# Side-chain changes in a minibinder against a chalcone isomerase domain

The binder covers a surface where a highly charged helix runs beside strands and loops bearing exposed hydrophobic side chains. This surface belongs to a chalcone isomerase domain-containing protein from Sphaerotilaceae, and the binder is a 64-residue design with two helices. All structures and binding effects here are computed, not measured.

Target sequence: MPGLLVLPAHAQRKRPAEVPEALRLQSEAQMRFFGLRIYDIRLWVSEHVNADNWSRQTLALELEYARSLSGREIAKRSLVEMRRQAEISEEKAQRWLAEMEAAFPDVKAGDRISGLFEPGRGVQFFVNSQPRRQIADAEFARLFSGIWLATQSSEPGMREQLLKRPADSSQARGEHRGPSSRG

Starting design: MDEEEERRRYRRFQRAFDRALRRIFRLAEREGIEVDVDELIQAAFAVMTDAMELAYRRRRRRRR

The two are predicted to dock like this:
């Protein structure tokens, strides 16, 4: 029984309206802070996304919040997380922060913010399935999706969960295993 | 600084931050101060974000 390929949860999860029919659910993970769940995140892909190809594929990241957060704090945190991946000039940072503050509302438990990322082009943000803001900037889209998917992620366990291979229980080897520290 | 060392330092900071928050929460409980969990999380999230931003600015200044 445990060795059978089982995809019941994410294979059965209902597609939100903003996720194109061509994309399929690959994985889910949770963001936790101080031991408490902040949001669930779902990764929707056209083909399996891994550490080597994530920035070159159309994909959607769907975040479902479990707690209230201000949109301003979401935007500030996103910029800080993007700066883990690359140097971002103060001028660009101010511009991107303003775009994100316009894109992200205050959220409550149950609210969803999704991004549909098109490599080389940009990202379309949705709030509760309604189009909210498009940022036609390929660098922004890469660094923003990289918050969760890049090697520099501040949450490597969440990244590993998002990038793990499809449920093939006979292949439970750690082919994408990054270093794990006790600290 | 390589990515592994940066990640390890970030985790140490997260643990220290978590310990500080637990102390504050225990103090509020001892003093009978009612705490809204969502407000506490939002405040702690903001403080952590500010601390990370300050760390980035200090590293950038040092490189210059």
């Amino acid at each position: 029984m445990p060795g059978l390929l089982v995809l019941p949860a994410h294979a059965q999860r209902k597609r939100p309206a903003e996720v194109p029919e061509a994309l399929r659910l690959q994985s889910e993970a949770q963001m936790r802070f101080f031991g408490l769940r902040i949001y669930d995140i779902r990764l929707w892909v056209s083909e399996h996304v891994n550490a080597d190809n994530w920035s070159r594929q159309t994909l959607a990241l769907e975040l479902e919040y479990a707690r209230s957060l201000s949109g301003r704090e979401i935007a500030k945190r996103s910029l800080v997380e993007m700066r883990r991946q690359a140097e971002i000039s103060e001028e660009k940072a101010q511009r991107w922060l303003a775009e994100m503050e316009a894109a992200f509302p205050d959220v409550k438990a149950g609210d969803r913010i999704s991004g549909l990322f098109e490599p080389g082009r940009g990202v379309q943000f949705f709030v509760n399935s309604q189009p909210r803001r498009q940022i036609a900037d390929a660098e922004f889209a890469r660094l923003f999706s990289g918050i969760w998917l890049a090697t520099q992620s501040s949450e490597p366990g969440m990244r590993e969960q998002l990038l793990k291979r499809p449920a093939d229980s006979s292949q439970a080897r750690g082919e994408h295993r990054g270093p794990s520290s006790r600290g | 600084m390589d990515e592994e060392e940066e990640r390890r330092r970030y985790r140490r900071f997260q643990r220290a931050f978590d310990r500080a928050l637990r102390r504050i929460f225990r103090l509020a409980e001892r003093e009978g101060i009612e705490v809204d969990v969502d407000e506490l999380i939002q405040a702690a999230f903001a403080v952590m974000t500010d601390a990370m931003e300050l760390a980035y600015r200090r590293r950038r200044r040092r490189r210059r």

Each mutant is built on the current lead, initially the starting design, and compared with it. Residues belong to the binder unless identified as the target's.

## A44G

The A44G change seems to do nothing to predicted binding. Ala44, in the second helix, rests against target Phe33, which glycine only grazes. The methyl group apparently contributes little, and alanine stays.

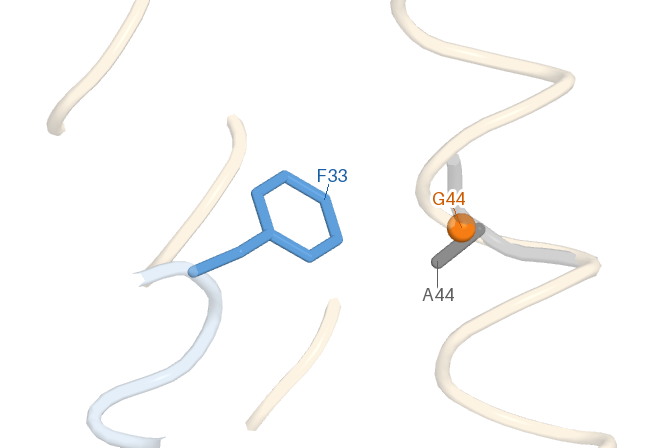
A44G beside target Phe33, with the old side chain in gray, the new in orange and target residues in blue. In every panel, a dashed line is a polar contact in that particular model; the text counts only contacts that most of the models share.

## R7M+D50V+M52F

The modelled interaction of this mutant loses strength against the current lead. Met7 gains contact with target Arg84 and Gln152, and Phe52 trades target Arg77 for Arg84 while keeping Val80. Valine cannot form the salt bridge from Asp50 to target Lys76, and the bridge from Arg60 to target Glu90 also disappears. The lost charge pairs may outweigh the new packing, although no change is tested alone. None is kept.

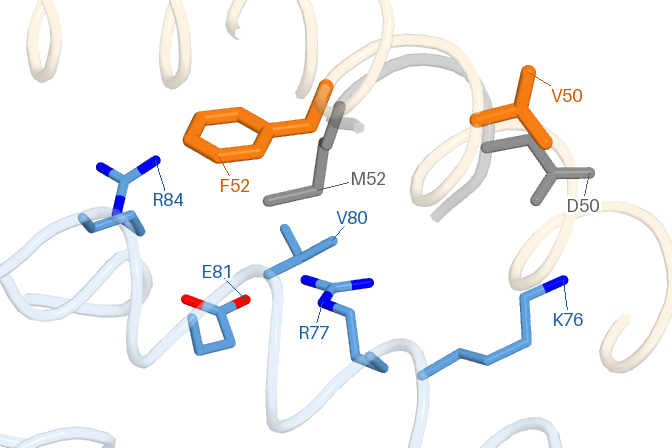
M52F and D50V with target Lys76, Arg77, Val80, Glu81 and Arg84.

## E4F

With E4F, predicted binding stays put. Neither glutamate nor phenylalanine at this site near the start of the first helix makes a lasting target contact, so the ring has no evident partner. Glu4 remains.

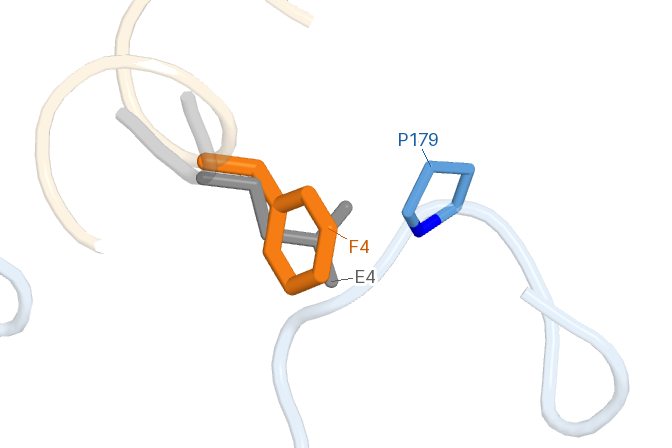
E4F with target Pro179.

## D38E

The D38E mutant is predicted to associate about as readily as the current lead. Glutamate preserves the salt bridge from Asp38 to target Arg67 and adds a hydrogen bond to the backbone of target Ser68. Meanwhile, Gln42 switches its backbone partner from target Ser70 to Ser68. Either acid appears to suit this loop, and aspartate stays.

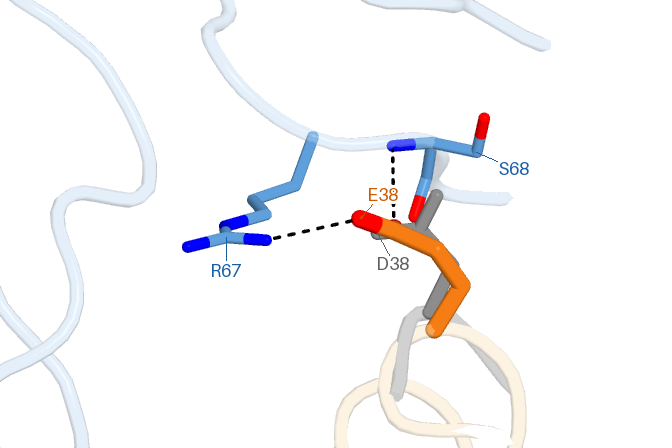
D38E with target Arg67 and Ser68.

## Y10M+R11H+M52L

Computed binding under Y10M+R11H+M52L is preserved. Met10 loses the tyrosine's contact with target Ser154, His11 is as peripheral as the arginine it replaces, and Leu52 holds target Val80 but releases Arg77. Tyr56 also loses its hydrogen bond to target Glu87. These contacts seem dispensable here, but the lead is unchanged.

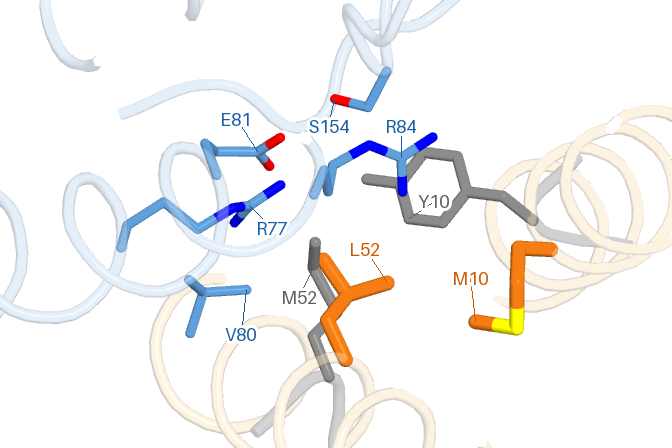
M52L and Y10M with target Arg77, Val80, Glu81, Arg84 and Ser154.

## R7E+T49W+D50E

These changes seem to hurt predicted binding severely, and the mutant cannot be placed reliably on the target. In the lead, Arg7 is peripheral, Thr49 lies against target Lys76 and Arg77, and Asp50 pairs with that lysine. Tryptophan may be too bulky for position 49, but without a dependable structure this is conjecture. The set is discarded.

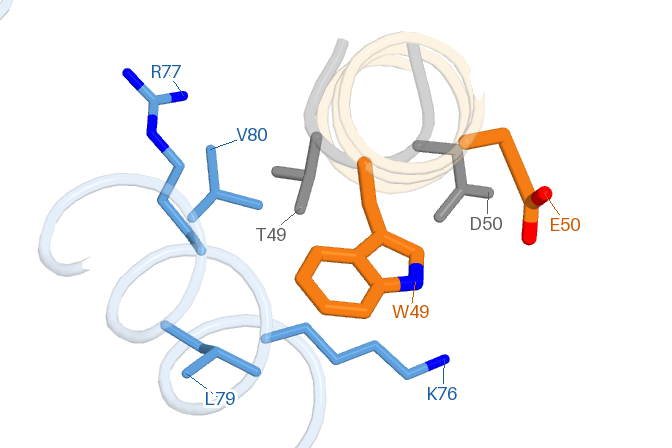
T49W and D50E with target Lys76, Arg77, Leu79 and Val80.

## R7N+I41V+R57K

The modelled interaction of this mutant gains strength over the current lead. Whereas Arg7 only brushes target Thr151, Asn7 hydrogen-bonds to target Arg84. Position 41 shifts from target Leu36 and Arg67 to the hydrophobic Phe34 and Ile38, and Leu40 also reaches target Phe34. Lys57 leaves the interface, giving up a salt bridge to target Glu90 but also an unfavorable approach to target Arg83.

Less crowding of positive charges and a better hydrophobic fit could each contribute. All three changes are carried forward.

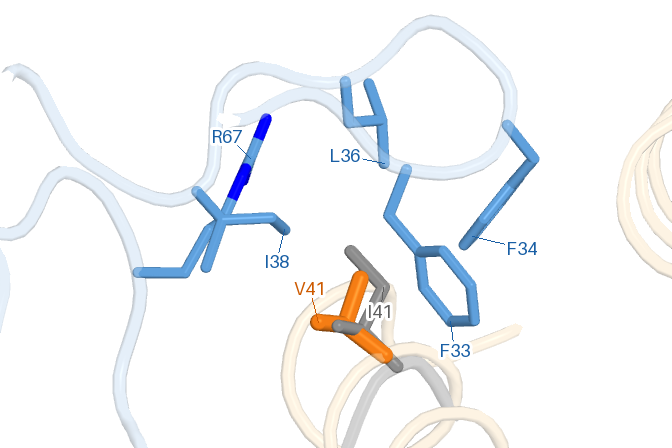
I41V with target Phe33, Phe34, Leu36, Ile38 and Arg67.

## Y10V

With Y10V, expected binding holds steady. Tyr10 now lies against target Arg84 and Ser154, whereas the shorter valine scarcely reaches the arginine. The hydrogen bond from Asn7 to target Arg84 also goes, suggesting that it is not essential to the preceding gain. Tyrosine stays.

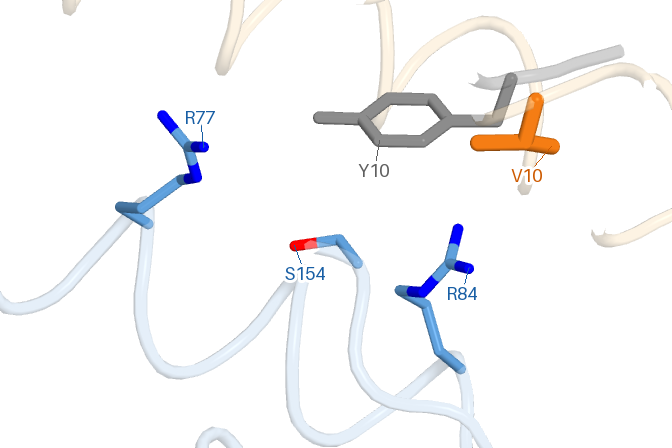
Y10V with target Arg77, Arg84 and Ser154.

## Q14Y+L21M+T49N

This mutant is predicted to associate more readily than the current lead. Tyr14 keeps the glutamine's hydrogen bond to target Glu155 and adds packing against target Phe33, Arg77 and Ser154. Met21 retains target Phe34 but releases Phe33. Asn49 gives up the threonine's contact with target Val80, stays beside Lys76 and Arg77, and hydrogen-bonds to the side chain and backbone of target Glu73. Tyr10 gains hydrogen bonds to target Arg77 and Glu81.

Tyrosine plausibly suits a site that is part aromatic and part polar, and a compact amide suits the charged helix. Their shares of the gain are unresolved, and all three changes enter the lead.

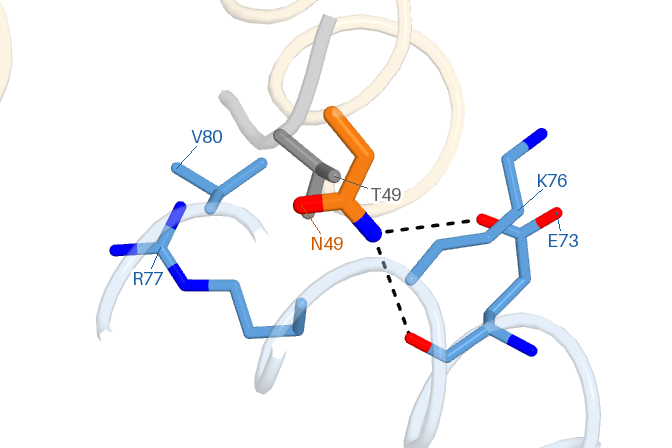
T49N with target Glu73, Lys76, Arg77 and Val80.

## E3D+Q42H+E53D

Computed binding under E3D+Q42H+E53D is essentially unaltered. Asp3 loses the glutamate's hydrogen bond to target Gln152. His42 still hydrogen-bonds to target Ser70, though no longer to its backbone. Asp53 forms a salt bridge with target Arg83, whereas Glu53 only skims target Lys76. Gains and losses may cancel, and none of the changes is kept.

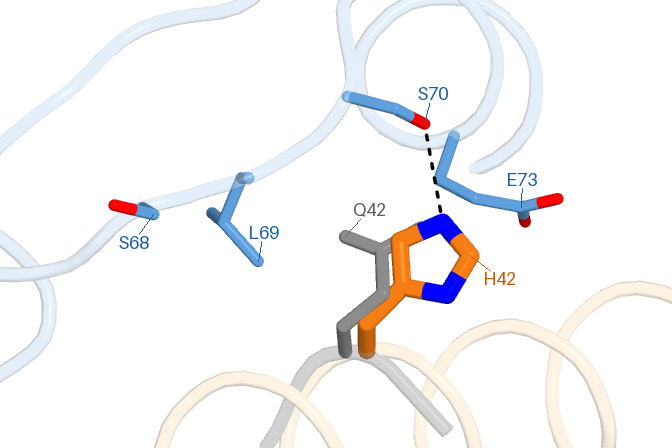
Q42H with target Ser68, Leu69, Ser70 and Glu73.

## R22E

The R22E change seems to leave predicted binding as it is. Both side chains lie against target Phe34 and Gly35, suggesting that this loop contact is indifferent to charge. A new salt bridge from Arg15 to target Glu155 brings no clear benefit, and Arg22 remains.

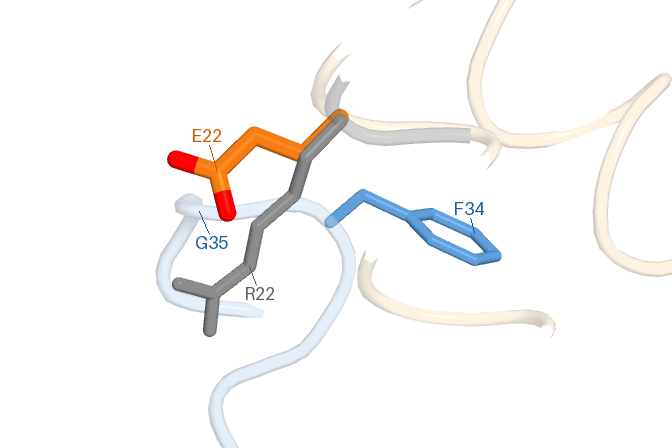
R22E with target Phe34 and Gly35.

## R22W+V37E+D38Q

The modelled interaction of this mutant is weaker than that of the current lead. Trp22 touches target Phe34 but loses Gly35. Neutral Gln38 keeps contact with target Ser68 but surrenders the salt bridge to target Arg67, which passes to the previously peripheral position 37. Hydrogen bonds from Tyr10 to target Arg77 and from Gln42 to the target Ser70 side chain also vanish. The relocated acid may be a poor substitute, or tryptophan may fit badly. The set is dropped.

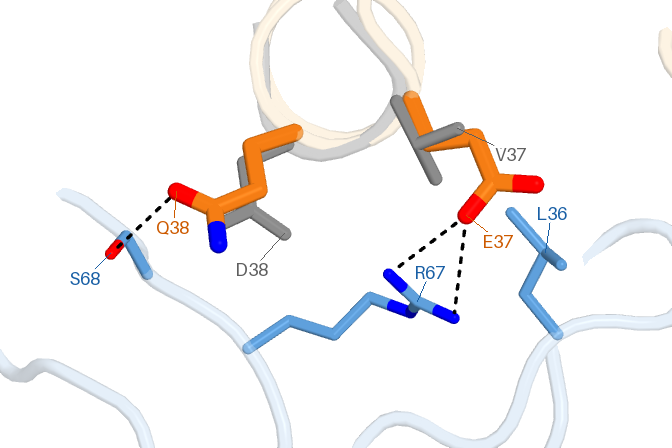
D38Q and V37E with target Leu36, Arg67 and Ser68.

## F45M

With F45M, predicted binding stays level. Phe45 sits among target Phe33, Ile38, Leu69 and Arg77, and methionine reaches only Phe33 and Arg77. A flexible hydrophobic chain apparently suffices, although the contacts do not explain why the reduced packing costs so little. Phenylalanine stays.

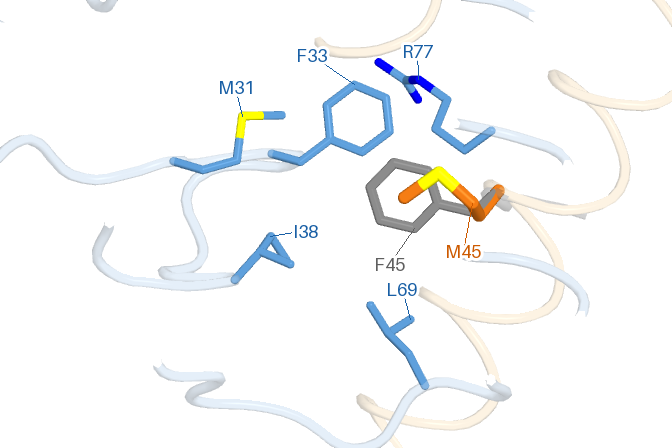
F45M with target Met31, Phe33, Ile38, Leu69 and Arg77.

## R22W+Q42F+N49S

This mutant is predicted to associate far less readily than the current lead, and no trustworthy bound arrangement emerges. Phenylalanine cannot reproduce the hydrogen bonds from Gln42 to target Ser70, and serine may be too short to replace Asn49 at target Glu73. Trp22 also appears in the earlier weakened mutant, so the cause remains open. None of these changes is kept.

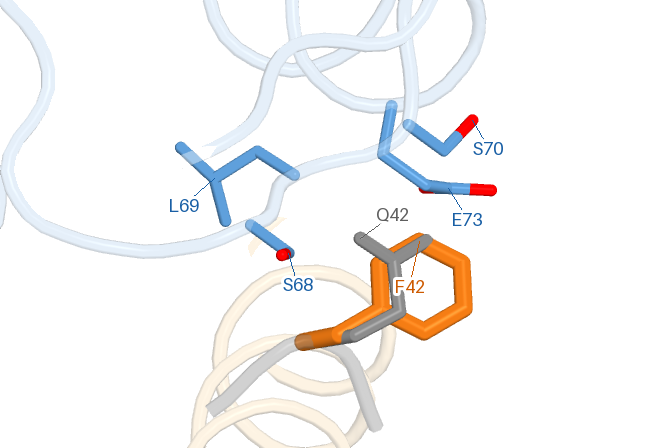
Q42F with target Ser68, Leu69, Ser70 and Glu73.

## Y10A+R11Q+Q42E

Computed binding under Y10A+R11Q+Q42E is maintained. Ala10 forfeits the tyrosine's hydrogen bonds to target Arg77 and Glu81, and Tyr14 loses target Glu155. Gln11 keeps a backbone hydrogen bond to target Ser153, loses that to Thr151, and removes a positive charge near target Arg84. Glu42 preserves the bonds to target Ser70 but puts a negative charge beside target Glu73. Relief of one repulsion may offset the other effects, and position 10 again appears tolerant. The lead is unchanged.

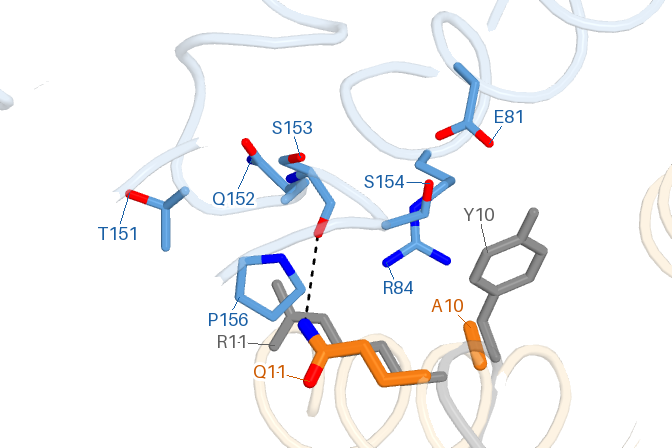
R11Q and Y10A with target Glu81, Arg84, Thr151, Gln152, Ser153, Ser154 and Pro156.

## D18A

The D18A change seems to hurt predicted binding greatly. Asp18, in the first helix, lies against target Phe33 and hydrogen-bonds to the backbone of target Phe34. Alanine still touches Phe34 but cannot make that bond. Elsewhere, Tyr14 loses target Ser154 and Ala44 loses target Phe34. Because this is a lone change, it suggests that the carboxylate anchors the binder to the aromatic loop. Asp18 is retained.

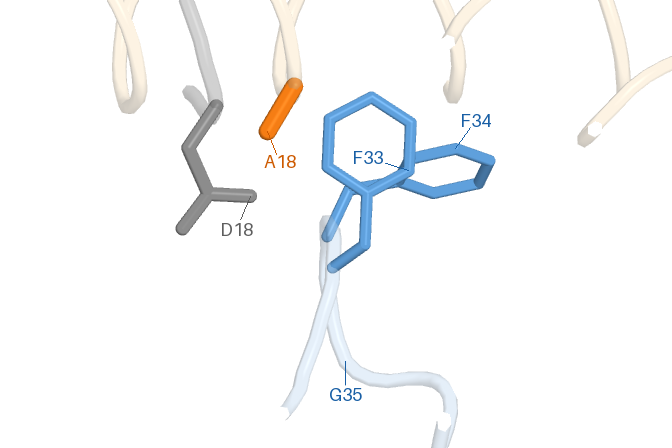
D18A with target Phe33, Phe34 and Gly35.

## E3L

The modelled interaction of the E3L mutant is stronger than that of the current lead. Glu3 hydrogen-bonds to target Gln152, whereas leucine settles against Arg84 and Gln85 at the end of the target helix. Further along, Phe25 gains contact with target Leu36. Covering the nonpolar stems of polar side chains may be worth more than an exposed hydrogen bond. Leu3 is carried forward.

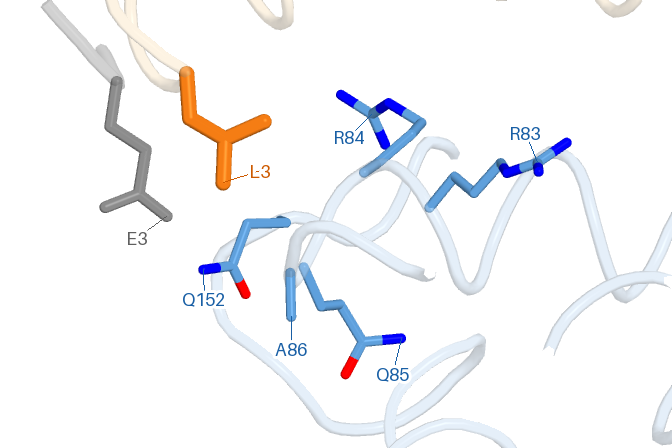
E3L with target Arg83, Arg84, Gln85, Ala86 and Gln152.

## Q42N+M48F+R59W

With Q42N+M48F+R59W, predicted binding goes up. The shorter Asn42 gives up the side chains of target Ser70 and Glu73, hydrogen-bonds to the backbone of target Ser68 as well as Ser70, and touches target Leu69. Phe48 stays against target Arg77 but releases Phe33. Trp59 reaches target Glu87, where arginine has no lasting partner, and Arg60 gains a hydrogen bond to the backbone of target Ile88. Leu3 moves off target Arg84 and Gln85.

Closer backbone pairing and wider aromatic coverage are both plausible causes, though neither is isolated. All three changes are kept.

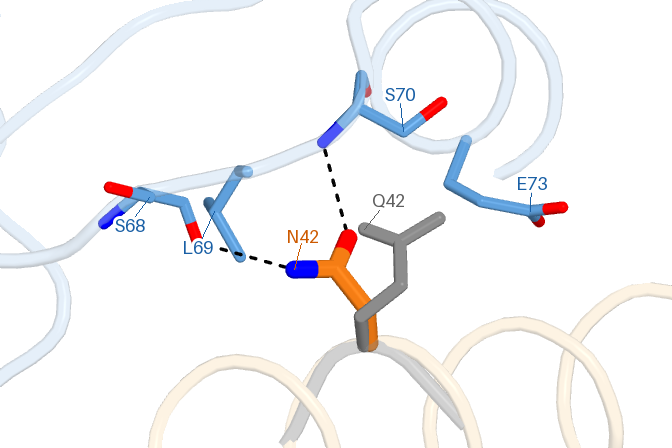
Q42N with target Ser68, Leu69, Ser70 and Glu73.

## The resulting design

The best design overall carries E3L+R7N+Q14Y+L21M+I41V+Q42N+M48F+T49N+R57K+R59W. It is predicted to bind far better than the starting design, and its interface is modelled with confidence.

Final sequence: MDLEEENRRYRRFYRAFDRAMRRIFRLAEREGIEVDVDELVNAAFAVFNDAMELAYKRWRRRRR

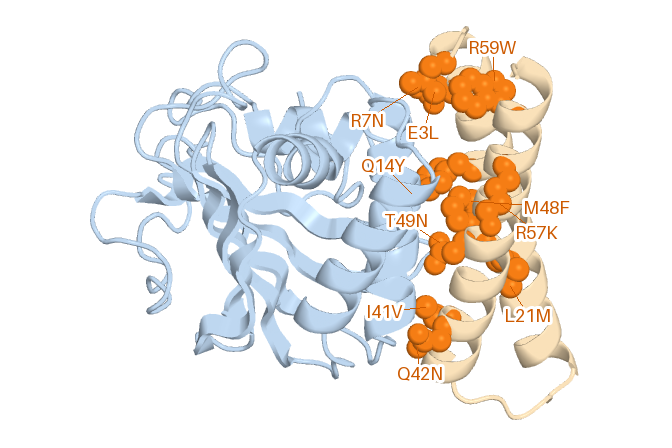
The final complex, with the target in pale blue, the binder in pale orange and side chains that differ from the start as orange spheres.

## What the predictions favor at this surface

At target Phe33 and Phe34, the predictions favor hydrophobic cover combined with a polar anchor. Asp18, bonded to the target backbone, has the clearest individual support. Around it lie Tyr14, which also hydrogen-bonds to target Arg77 and Glu155, and the nonpolar Phe17, Met21, Phe25 and Phe45, the last replaceable by methionine.

The target loop from Arg67 to Ser70 is best matched by an acid at position 38 and a hydrogen-bonding side chain at 42, asparagine in the best design. Along the target helix, the favored arrangement places Asn49 at Glu73, Asp50 at Lys76, Phe48 at Arg77 and an aliphatic residue at position 52 over Val80. Near the end of that helix, leucine is preferred to glutamate at position 3 and finally rests on target Ala86, while Trp59 covers target Glu87. Support for Asn42, Phe48, Asn49, Trp59 and Tyr14 comes from combined changes.

Positions 4, 10 and 44 tolerate the substitutions tried, and position 22 accepts either charge. The predictions argue most directly against reducing Asp18 to alanine. With less certainty, because the changes come in groups, they discourage removing the acid at 38 or 50, placing tryptophan at 22, phenylalanine at 42 or 52, and tryptophan or serine at 49.